Substitutions in a minibinder against a Pseudomonadaceae heme-binding protein

The target was a heme-binding protein from Pseudomonadaceae.

Target sequence: MGRGLLSGLWDVEAAIYTGPAPLEDRFQLGVQRTEAVLRAARAEAERNGWAVSIAVVDTTGEPLGLLKLDGSPPDSGRCAIRKAQQATAAEQCGLVDEASLMSGTRHLRYGADAIALYVEDRCIGAVAAHGVHRSEAAQVAHAGAEAVERAG

Starting binder sequence: MATFEEARKLPKEERKKAYLELAEAKYEAEKKKIKELKKNGGSDEEYANAFHYYYHLGRLLRRINRQ

In silico complex, binder last:
Amino acid sequence: MGRGLLSGLWDVEAAIYTGPAPLEDRFQLGVQRTEAVLRAARAEAERNGWAVSIAVVDTTGEPLGLLKLDGSPPDSGRCAIRKAQQATAAEQCGLVDEASLMSGTRHLRYGADAIALYVEDRCIGAVAAHGVHRSEAAQVAHAGAEAVERAG
Amino acid sequence: MATFEEARKLPKEERKKAYLELAEAKYEAEKKKIKELKKNGGSDEEYANAFHYYYHLGRLLRRINRQ
Repeated sequence: MGRGLLSGLWDVEAAIYTGPAPLEDRFQLGVQRTEAVLRAARAEAERNGWAVSIAVVDTTGEPLGLLKLDGSPPDSGRCAIRKAQQATAAEQCGLVDEASLMSGTRHLRYGADAIALYVEDRCIGAVAAHGVHRSEAAQVAHAGAEAVERAG
Repeated sequence: MATFEEARKLPKEERKKAYLELAEAKYEAEKKKIKELKKNGGSDEEYANAFHYYYHLGRLLRRINRQ
């Protein structure tokens, strides 16, 4: 479980059937969250008239979903997948903790157009967008990432 | 407004308010920084740092409010 946040919850002394599934469900990206991320990111792109590809991957970098919007550049889908894979790999090495955020310390490990997805303080995957300027792609990815917090 | 080091030294019930105020101030400052980088131009690194920090500050605000 996350450090200090969920200690003493339902994973304690769990039997076989309650240990693996309930312990991991809220930290799984799953198809429903993947669809929610893609839907929110697509809505943001469409609201702004941006033709992008949007990719979601899990913590191992496996592609869970891709939307290549009409008019997005050639190869933008593969680029979005690669960017999401880079983000999730970078976040596996460690996270900016609360003390680092409050002191202003941060570490750049990947581009703005990809965002690691979180439930609580656990990374569960990443979303990325490709096909437009970096600030626009970042806005699309961020809208997707916010959907995970609302869905979870 | 207290710094993080000053806020850490407060009694527990006062700490939450101080952390929230500090995190909100940093969140708004980072929002402005992103806006300035869009207008004035900045390196990919500058933009990525600002946007990721802004995102994580948002997550932090939600966690502080839960405690």

All structures and outcomes below were predicted by a model, and none was measured experimentally.

The first mutant changed binder tyrosine 19 to phenylalanine and arginine 59 to valine. Tyr19 had grazed target Met102, while Arg59 had lain against target Tyr118 and hydrogen bonded to the backbone of Glu120. The model suggested that the pair lowered affinity, and the starting design remained the baseline. The mutant could not be placed reliably on the target. Valine lacks arginine's reach and hydrogen-bonding groups, which may have mattered, but the substitutions were not tested separately.

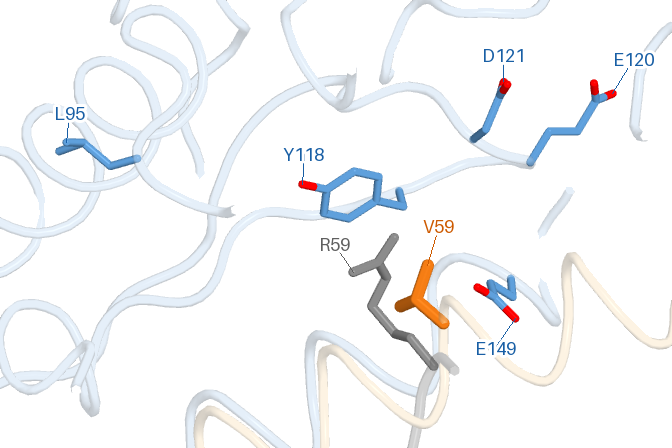
Arginine 59 to valine near target Tyr118 and Glu120, with the old side chain gray, the new one orange and target residues blue. These views use one predicted model apiece and draw its polar contacts as dashes; some don't hold up in repeat predictions, and the text doesn't count them.

The second mutant combined tyrosine 19 to phenylalanine, tyrosine 47 to isoleucine and asparagine 49 to glutamine. Besides Tyr19 at the edge of target Met102, Tyr47 had rested on target Ala112 and Ser135, and Asn49 had brushed Arg106, His107 and Leu108. This variant was the stronger predicted binder and became the baseline. Phe19 packed against Met102, Ile47 retained Ser135, and Gln49 made only light contacts. The binder also shifted, its Asp44 exchanging a salt bridge with target Arg134 for a hydrogen bond to Ser135. Better hydrophobic packing may have helped, though no single substitution could be credited.

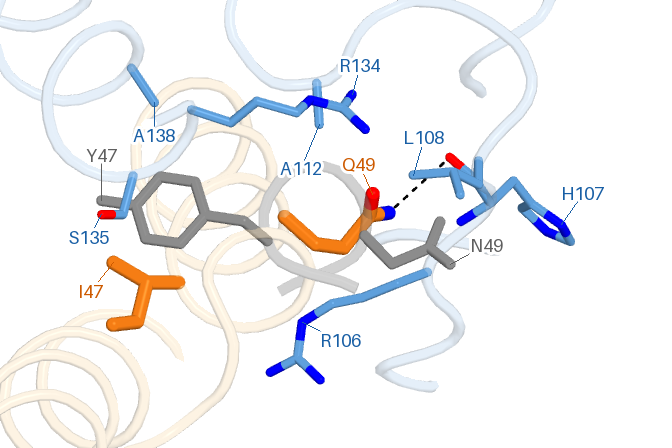
Asparagine 49 to glutamine and tyrosine 47 to isoleucine, with target Arg106, His107, Leu108, Ala112 and Ser135.

Next, glutamate 30, a second-helix residue salt-bridged to target Arg106, was changed to aspartate. With this substitution, the target was predicted to find the binder a much looser partner, and the baseline was retained. No dependable binding arrangement emerged. Aspartate keeps the charge but is one carbon shorter, so reach toward Arg106 was probably important.

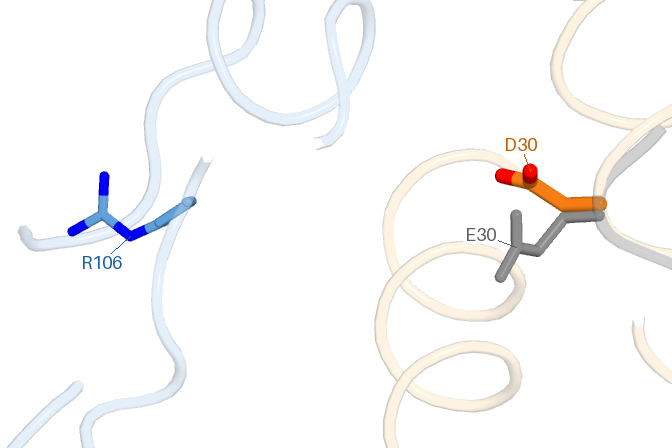
Glutamate 30 to aspartate, with target Arg106.

The fourth mutant carried arginine 15 to valine and arginine 59 to isoleucine. Arg15 had made no lasting target contact, whereas Arg59, in this baseline, touched target Tyr118 and formed a salt bridge with Glu149. For predicted binding, the pair was harmful, and it was dropped. Val15 remained out of contact, and Ile59 kept Tyr118 but lost the salt bridge. As with valine, a hydrophobic residue at position 59 may have suited the neighbouring acidic groups poorly, although an indirect effect of Val15 was not excluded.

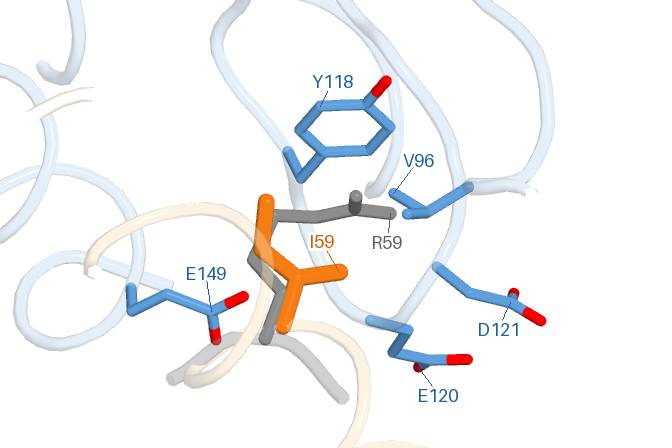
Arginine 59 to isoleucine, with target Tyr118, Glu120, Asp121 and Glu149.

Arginine 63, late in the third helix and salt-bridged to target Glu98 and Asp121, was then changed to lysine. This change increased the binder's computed affinity and was carried forward. Lys63 preserved both salt bridges and also touched target Trp10, while binder Tyr55 gained a hydrogen bond to the backbone of Tyr118. The slimmer side chain perhaps fitted more easily while still supplying a positive charge.

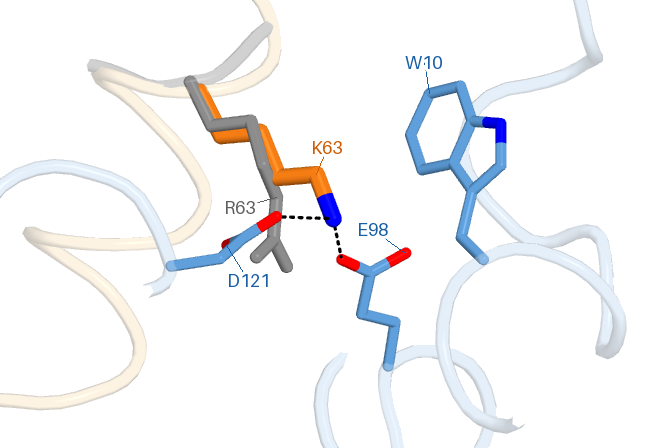
Arginine 63 to lysine, with target Trp10, Glu98 and Asp121.

The sixth mutant paired phenylalanine 4 to leucine with histidine 56 to glutamate. Phe4, in the first helix, had contacted target Ala99 and Met102, and His56 had nestled among Val96, Leu101, Leu108 and Tyr118. The predicted outcome was a loss of affinity, so the baseline stood. Leu4 touched target Leu5 and Met102, and Glu56 retained only Leu101. A carboxylate in such nonpolar surroundings was a plausible liability, but losing the ring at position 4 could also have contributed.

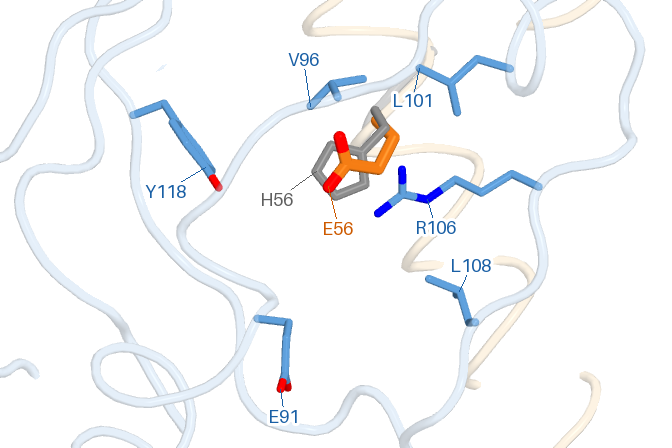
Histidine 56 to glutamate, with target Val96, Leu101, Leu108 and Tyr118.

Lysine 33, in the second helix and without a persistent target contact, was changed to arginine. The model suggested higher affinity, and this mutant became the baseline. Arg33 lay against target Arg106, and the salt bridge from binder Glu30 to Arg106, missing in the preceding baseline, returned. Despite their like charges, arginines can stack their flat guanidinium groups, and such an arrangement may have held Arg106 near Glu30.

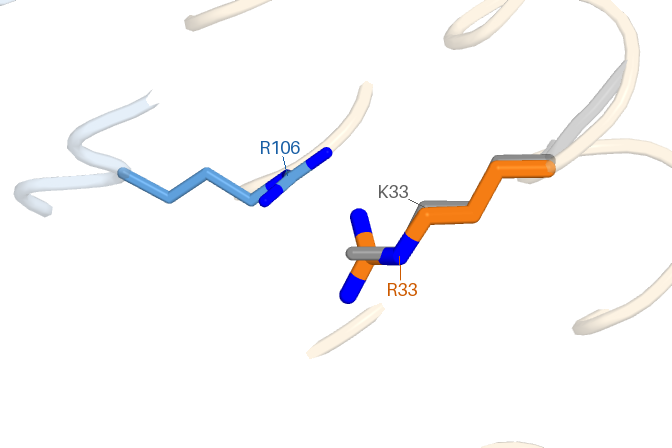
Lysine 33 to arginine, with target Arg106.

The eighth mutant changed lysine 26 to asparagine and tyrosine 54 to leucine. Lys26 had leaned on target Met102, and Tyr54 on target His142. Built from the baseline, this variant was predicted to be the stronger binder and replaced it. Asn26 hydrogen bonded to the backbone of Leu101 and Met102, and Leu54 maintained the His142 contact, although binder Tyr53 and Tyr55 each lost a hydrogen bond to the target backbone. A short amide is well suited to exposed backbone groups near a helix end, but its contribution could not be separated from that of Leu54.

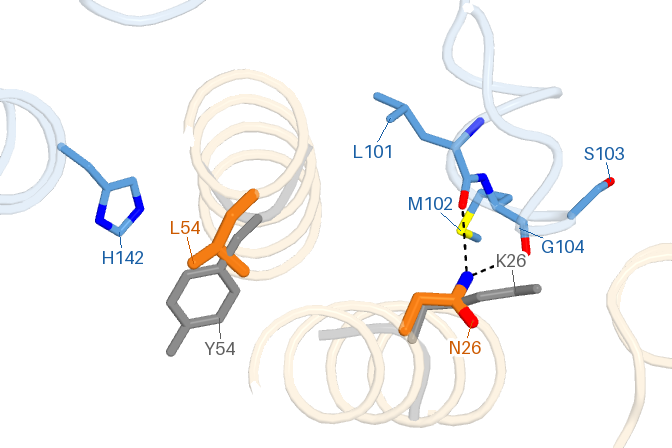
Lysine 26 to asparagine and tyrosine 54 to leucine, with target Leu101, Met102 and His142.

Glutamine 49 was then returned to asparagine. It had contacted target loop residues Arg109 and Tyr110 and hydrogen bonded to the Tyr110 backbone. The target was predicted to find this mutant an essentially unchanged partner, and Gln49 was kept. Asn49 settled against Leu108 instead. The loop apparently accommodated either amide, suggesting that the earlier gain from the second mutant owed more to its other substitutions.

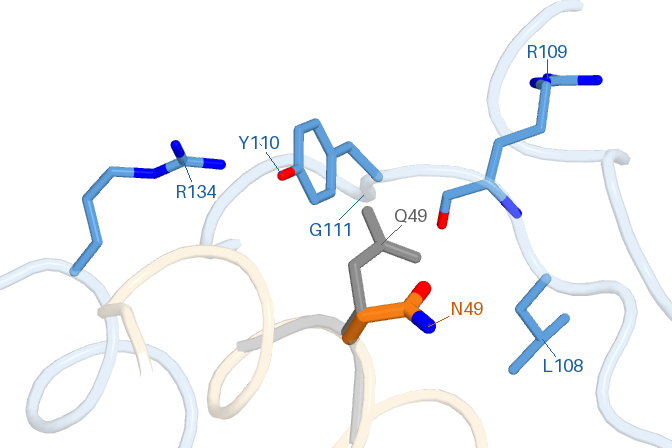
Glutamine 49 to asparagine, with target Leu108, Arg109 and Tyr110.

The tenth mutant combined arginine 59 to lysine with leucine 60 to proline. Arg59 had engaged target Tyr118, the Glu120 backbone and, through a salt bridge, Asp121. Leu60 had packed against Glu98, Leu101 and Met102. For predicted binding, the combination was very harmful and was discarded. Lys59 kept only Tyr118, Pro60 scarcely reached Met102, and binder Arg62 lost its salt bridge to target Glu149. Proline may have distorted the third helix, though the lost polar contacts at position 59 offered another explanation.

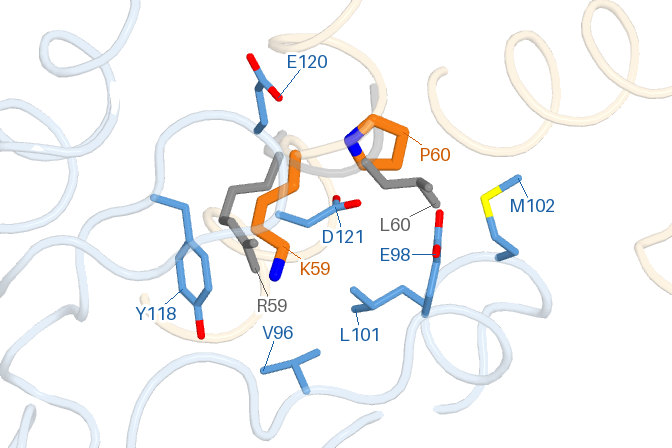
Arginine 59 to lysine and leucine 60 to proline, with target Glu98, Leu101, Met102, Tyr118, Glu120 and Asp121.

Leucine 54, which rested on target His142, was changed to alanine. This decreased the binder's modelled affinity, and leucine was retained. Ala54 only grazed His142, although neighbouring binder Tyr55 picked up a contact with it. Tyrosine and leucine had both covered this histidine, and a methyl group was probably too small to do so.

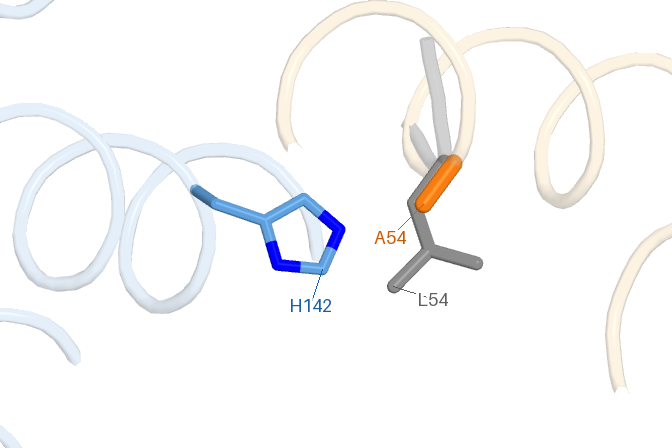
Leucine 54 to alanine beside target His142, with the old binder superimposed on the new pose.

The twelfth mutant carried phenylalanine 4 to tyrosine and leucine 22 to isoleucine. Phe4 had touched target Ala99 and Met102, whereas Leu22 had no stable target contact in this baseline. The predicted outcome was a gain of affinity, and both substitutions were adopted. Tyr4 preserved the contacts of phenylalanine, and Ile22 reached Met102. Fuller hydrophobic enclosure of the methionine was a likely reason, although neither substitution was tested alone.

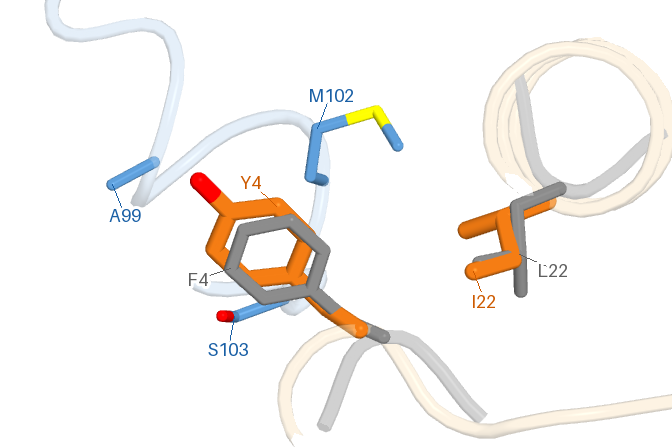
Phenylalanine 4 to tyrosine and leucine 22 to isoleucine, with target Ala99, Met102 and Ser103.

Arginine 62, which formed salt bridges from the third helix to target Glu146 and Glu149, was changed to glutamine. The model suggested much lower affinity, and the baseline was unchanged. Gln62 lost both salt bridges and barely reached Glu149. A shorter, neutral side chain evidently could not complement this acidic face of the target helix.

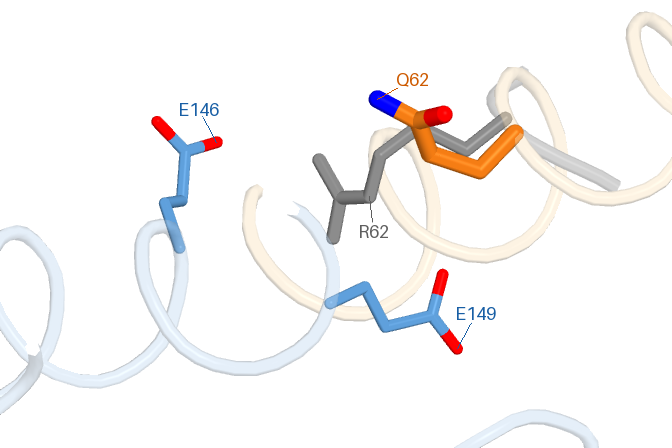
Arginine 62 to glutamine, with target Glu146 and Glu149.

The fourteenth mutant combined tyrosine 4 to phenylalanine, glutamate 45 to arginine and arginine 62 to histidine. Tyr4 had contacted target Ala99 and Met102, Glu45 had skimmed Tyr110 and Arg134, and Arg62 had bridged Glu146 and Glu149. This variant was the weaker predicted binder and was set aside. Phe4 kept the same partners, Arg45 brought a positive charge close to Arg134, and His62 touched Glu149 without a salt bridge. Both charge repulsion and the lost ion pairs may have contributed.

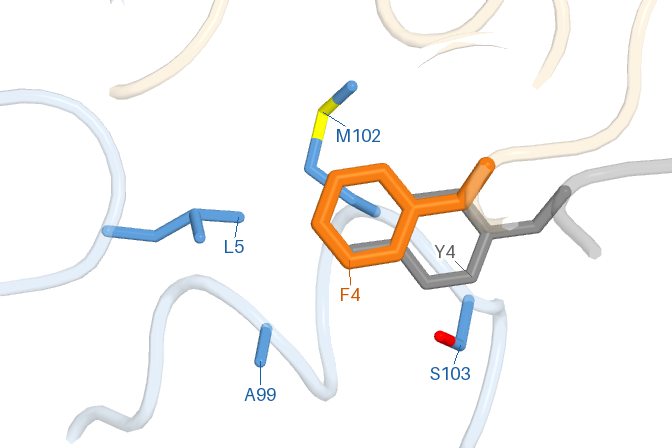
Tyrosine 4 to phenylalanine, with target Leu5, Ala99, Met102 and Ser103.

Another mutant changed glutamate 45 to tyrosine, arginine 62 to lysine and arginine 66 to glutamate. Glu45 had only lightly touched target Tyr110 and Arg134, while Arg62 had paired with Glu146 and Glu149, and Arg66 with Glu149. The target was predicted to find this mutant a far looser partner, so it was not kept. Tyr45 grazed Arg134, Lys62 touched Glu149 without forming a salt bridge, and Glu66 made no steady contact. The lost ion pairs were the likely cause, and the acidic residue at position 66 prevented a fair test of lysine at 62.

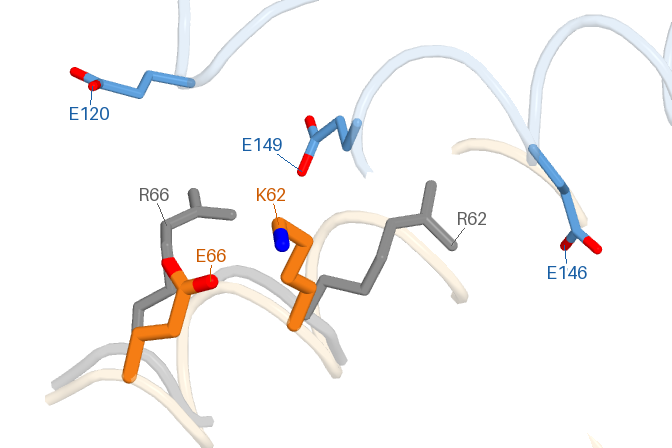
Arginine 62 to lysine and arginine 66 to glutamate, with target Glu120, Glu146 and Glu149.

Isoleucine 47, early in the third helix and resting on target Ser135, was changed to lysine. For computed binding this was strongly harmful, and isoleucine stayed. Lys47 still touched Ser135, while binder Tyr27 lost a hydrogen bond to target Glu146. These contacts did not readily explain so large a loss. One possibility was that a positive charge near target Arg134 was unfavourable where uncharged tyrosine and isoleucine had been accommodated.

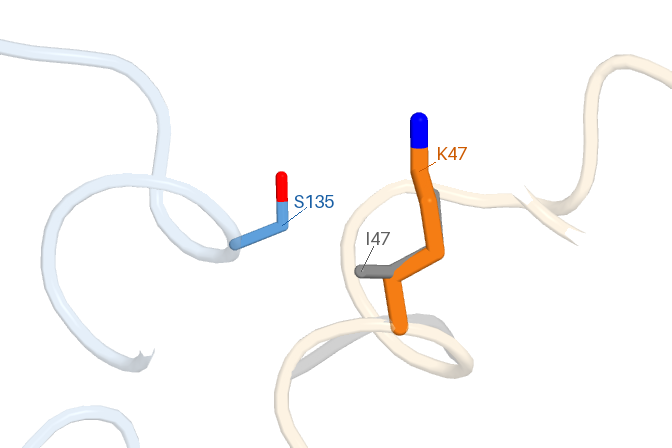
Isoleucine 47 to lysine, with target Ser135.

The seventeenth mutant paired aspartate 44 to asparagine with alanine 48 to glutamine. Asp44 had hydrogen bonded to target Ser135, and Ala48 had lightly touched Ala112, Arg134, Ser135 and Ala138. The changes sharply decreased the binder's predicted affinity and were not adopted. Asn44 kept the hydrogen bond, and Gln48 touched Ala138 and hydrogen bonded to Asp113, while binder Gln49 lost contact with target Leu108. The contacts left the loss largely unexplained, though removing a negative charge near Arg134 or crowding the space at position 48 might have been responsible.

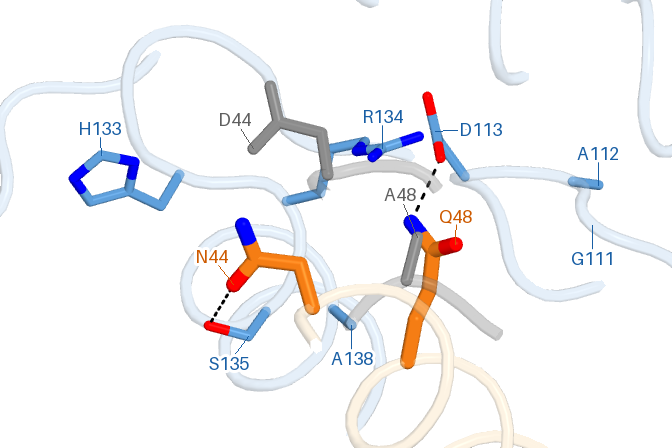
Alanine 48 to glutamine and aspartate 44 to asparagine, with target Ala112, Asp113, Arg134, Ser135 and Ala138.

The best design overall was the twelfth mutant, which had a confidently modelled interface and was predicted to bind far better than the start. It carried Tyr4, Phe19, Ile22, Asn26, Arg33, Ile47, Gln49, Leu54 and Lys63.

Final binder sequence: MATYEEARKLPKEERKKAFLEIAEANYEAEKKRIKELKKNGGSDEEIAQAFHYLYHLGRLLRKINRQ

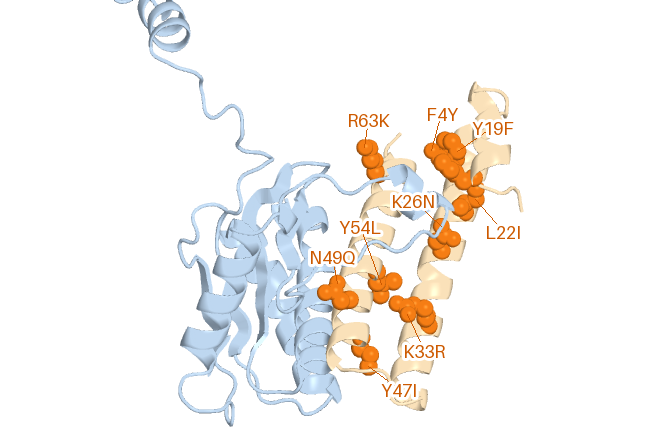
The final complex, with the target pale blue, the binder pale orange and side chains that differ from the start shown as orange spheres.

Taken together, the predictions favored a binder that surrounded target Met102 with aromatic or aliphatic residues at positions 4, 19, 22 and 60, and offered Asn26 to the adjacent backbone. Along the third helix, they favored uncharged Ile47 against target Ser135, a leucine-sized side chain at 54 against His142, and His56 against Leu101 and Tyr118. Binder Phe51, His52, Tyr53 and Tyr55 also lay in the interface but were never varied, and position 49 accepted either amide. The target's acidic Glu98, Asp121, Glu146 and Glu149 were best met by arginines at 59, 62 and 66 and lysine at 63, while target Arg106 was best met by Glu30 together with Arg33.

The clearest changes to avoid, each predicted to weaken binding on its own, were shortening Glu30, neutralizing Arg62, trimming Leu54 to alanine and placing lysine at 47. Evidence from combined substitutions also argued, less firmly, against replacing Arg59, introducing glutamate at 56 or 66, putting proline at 60 or arginine at 45, and neutralizing Asp44 while enlarging Ala48.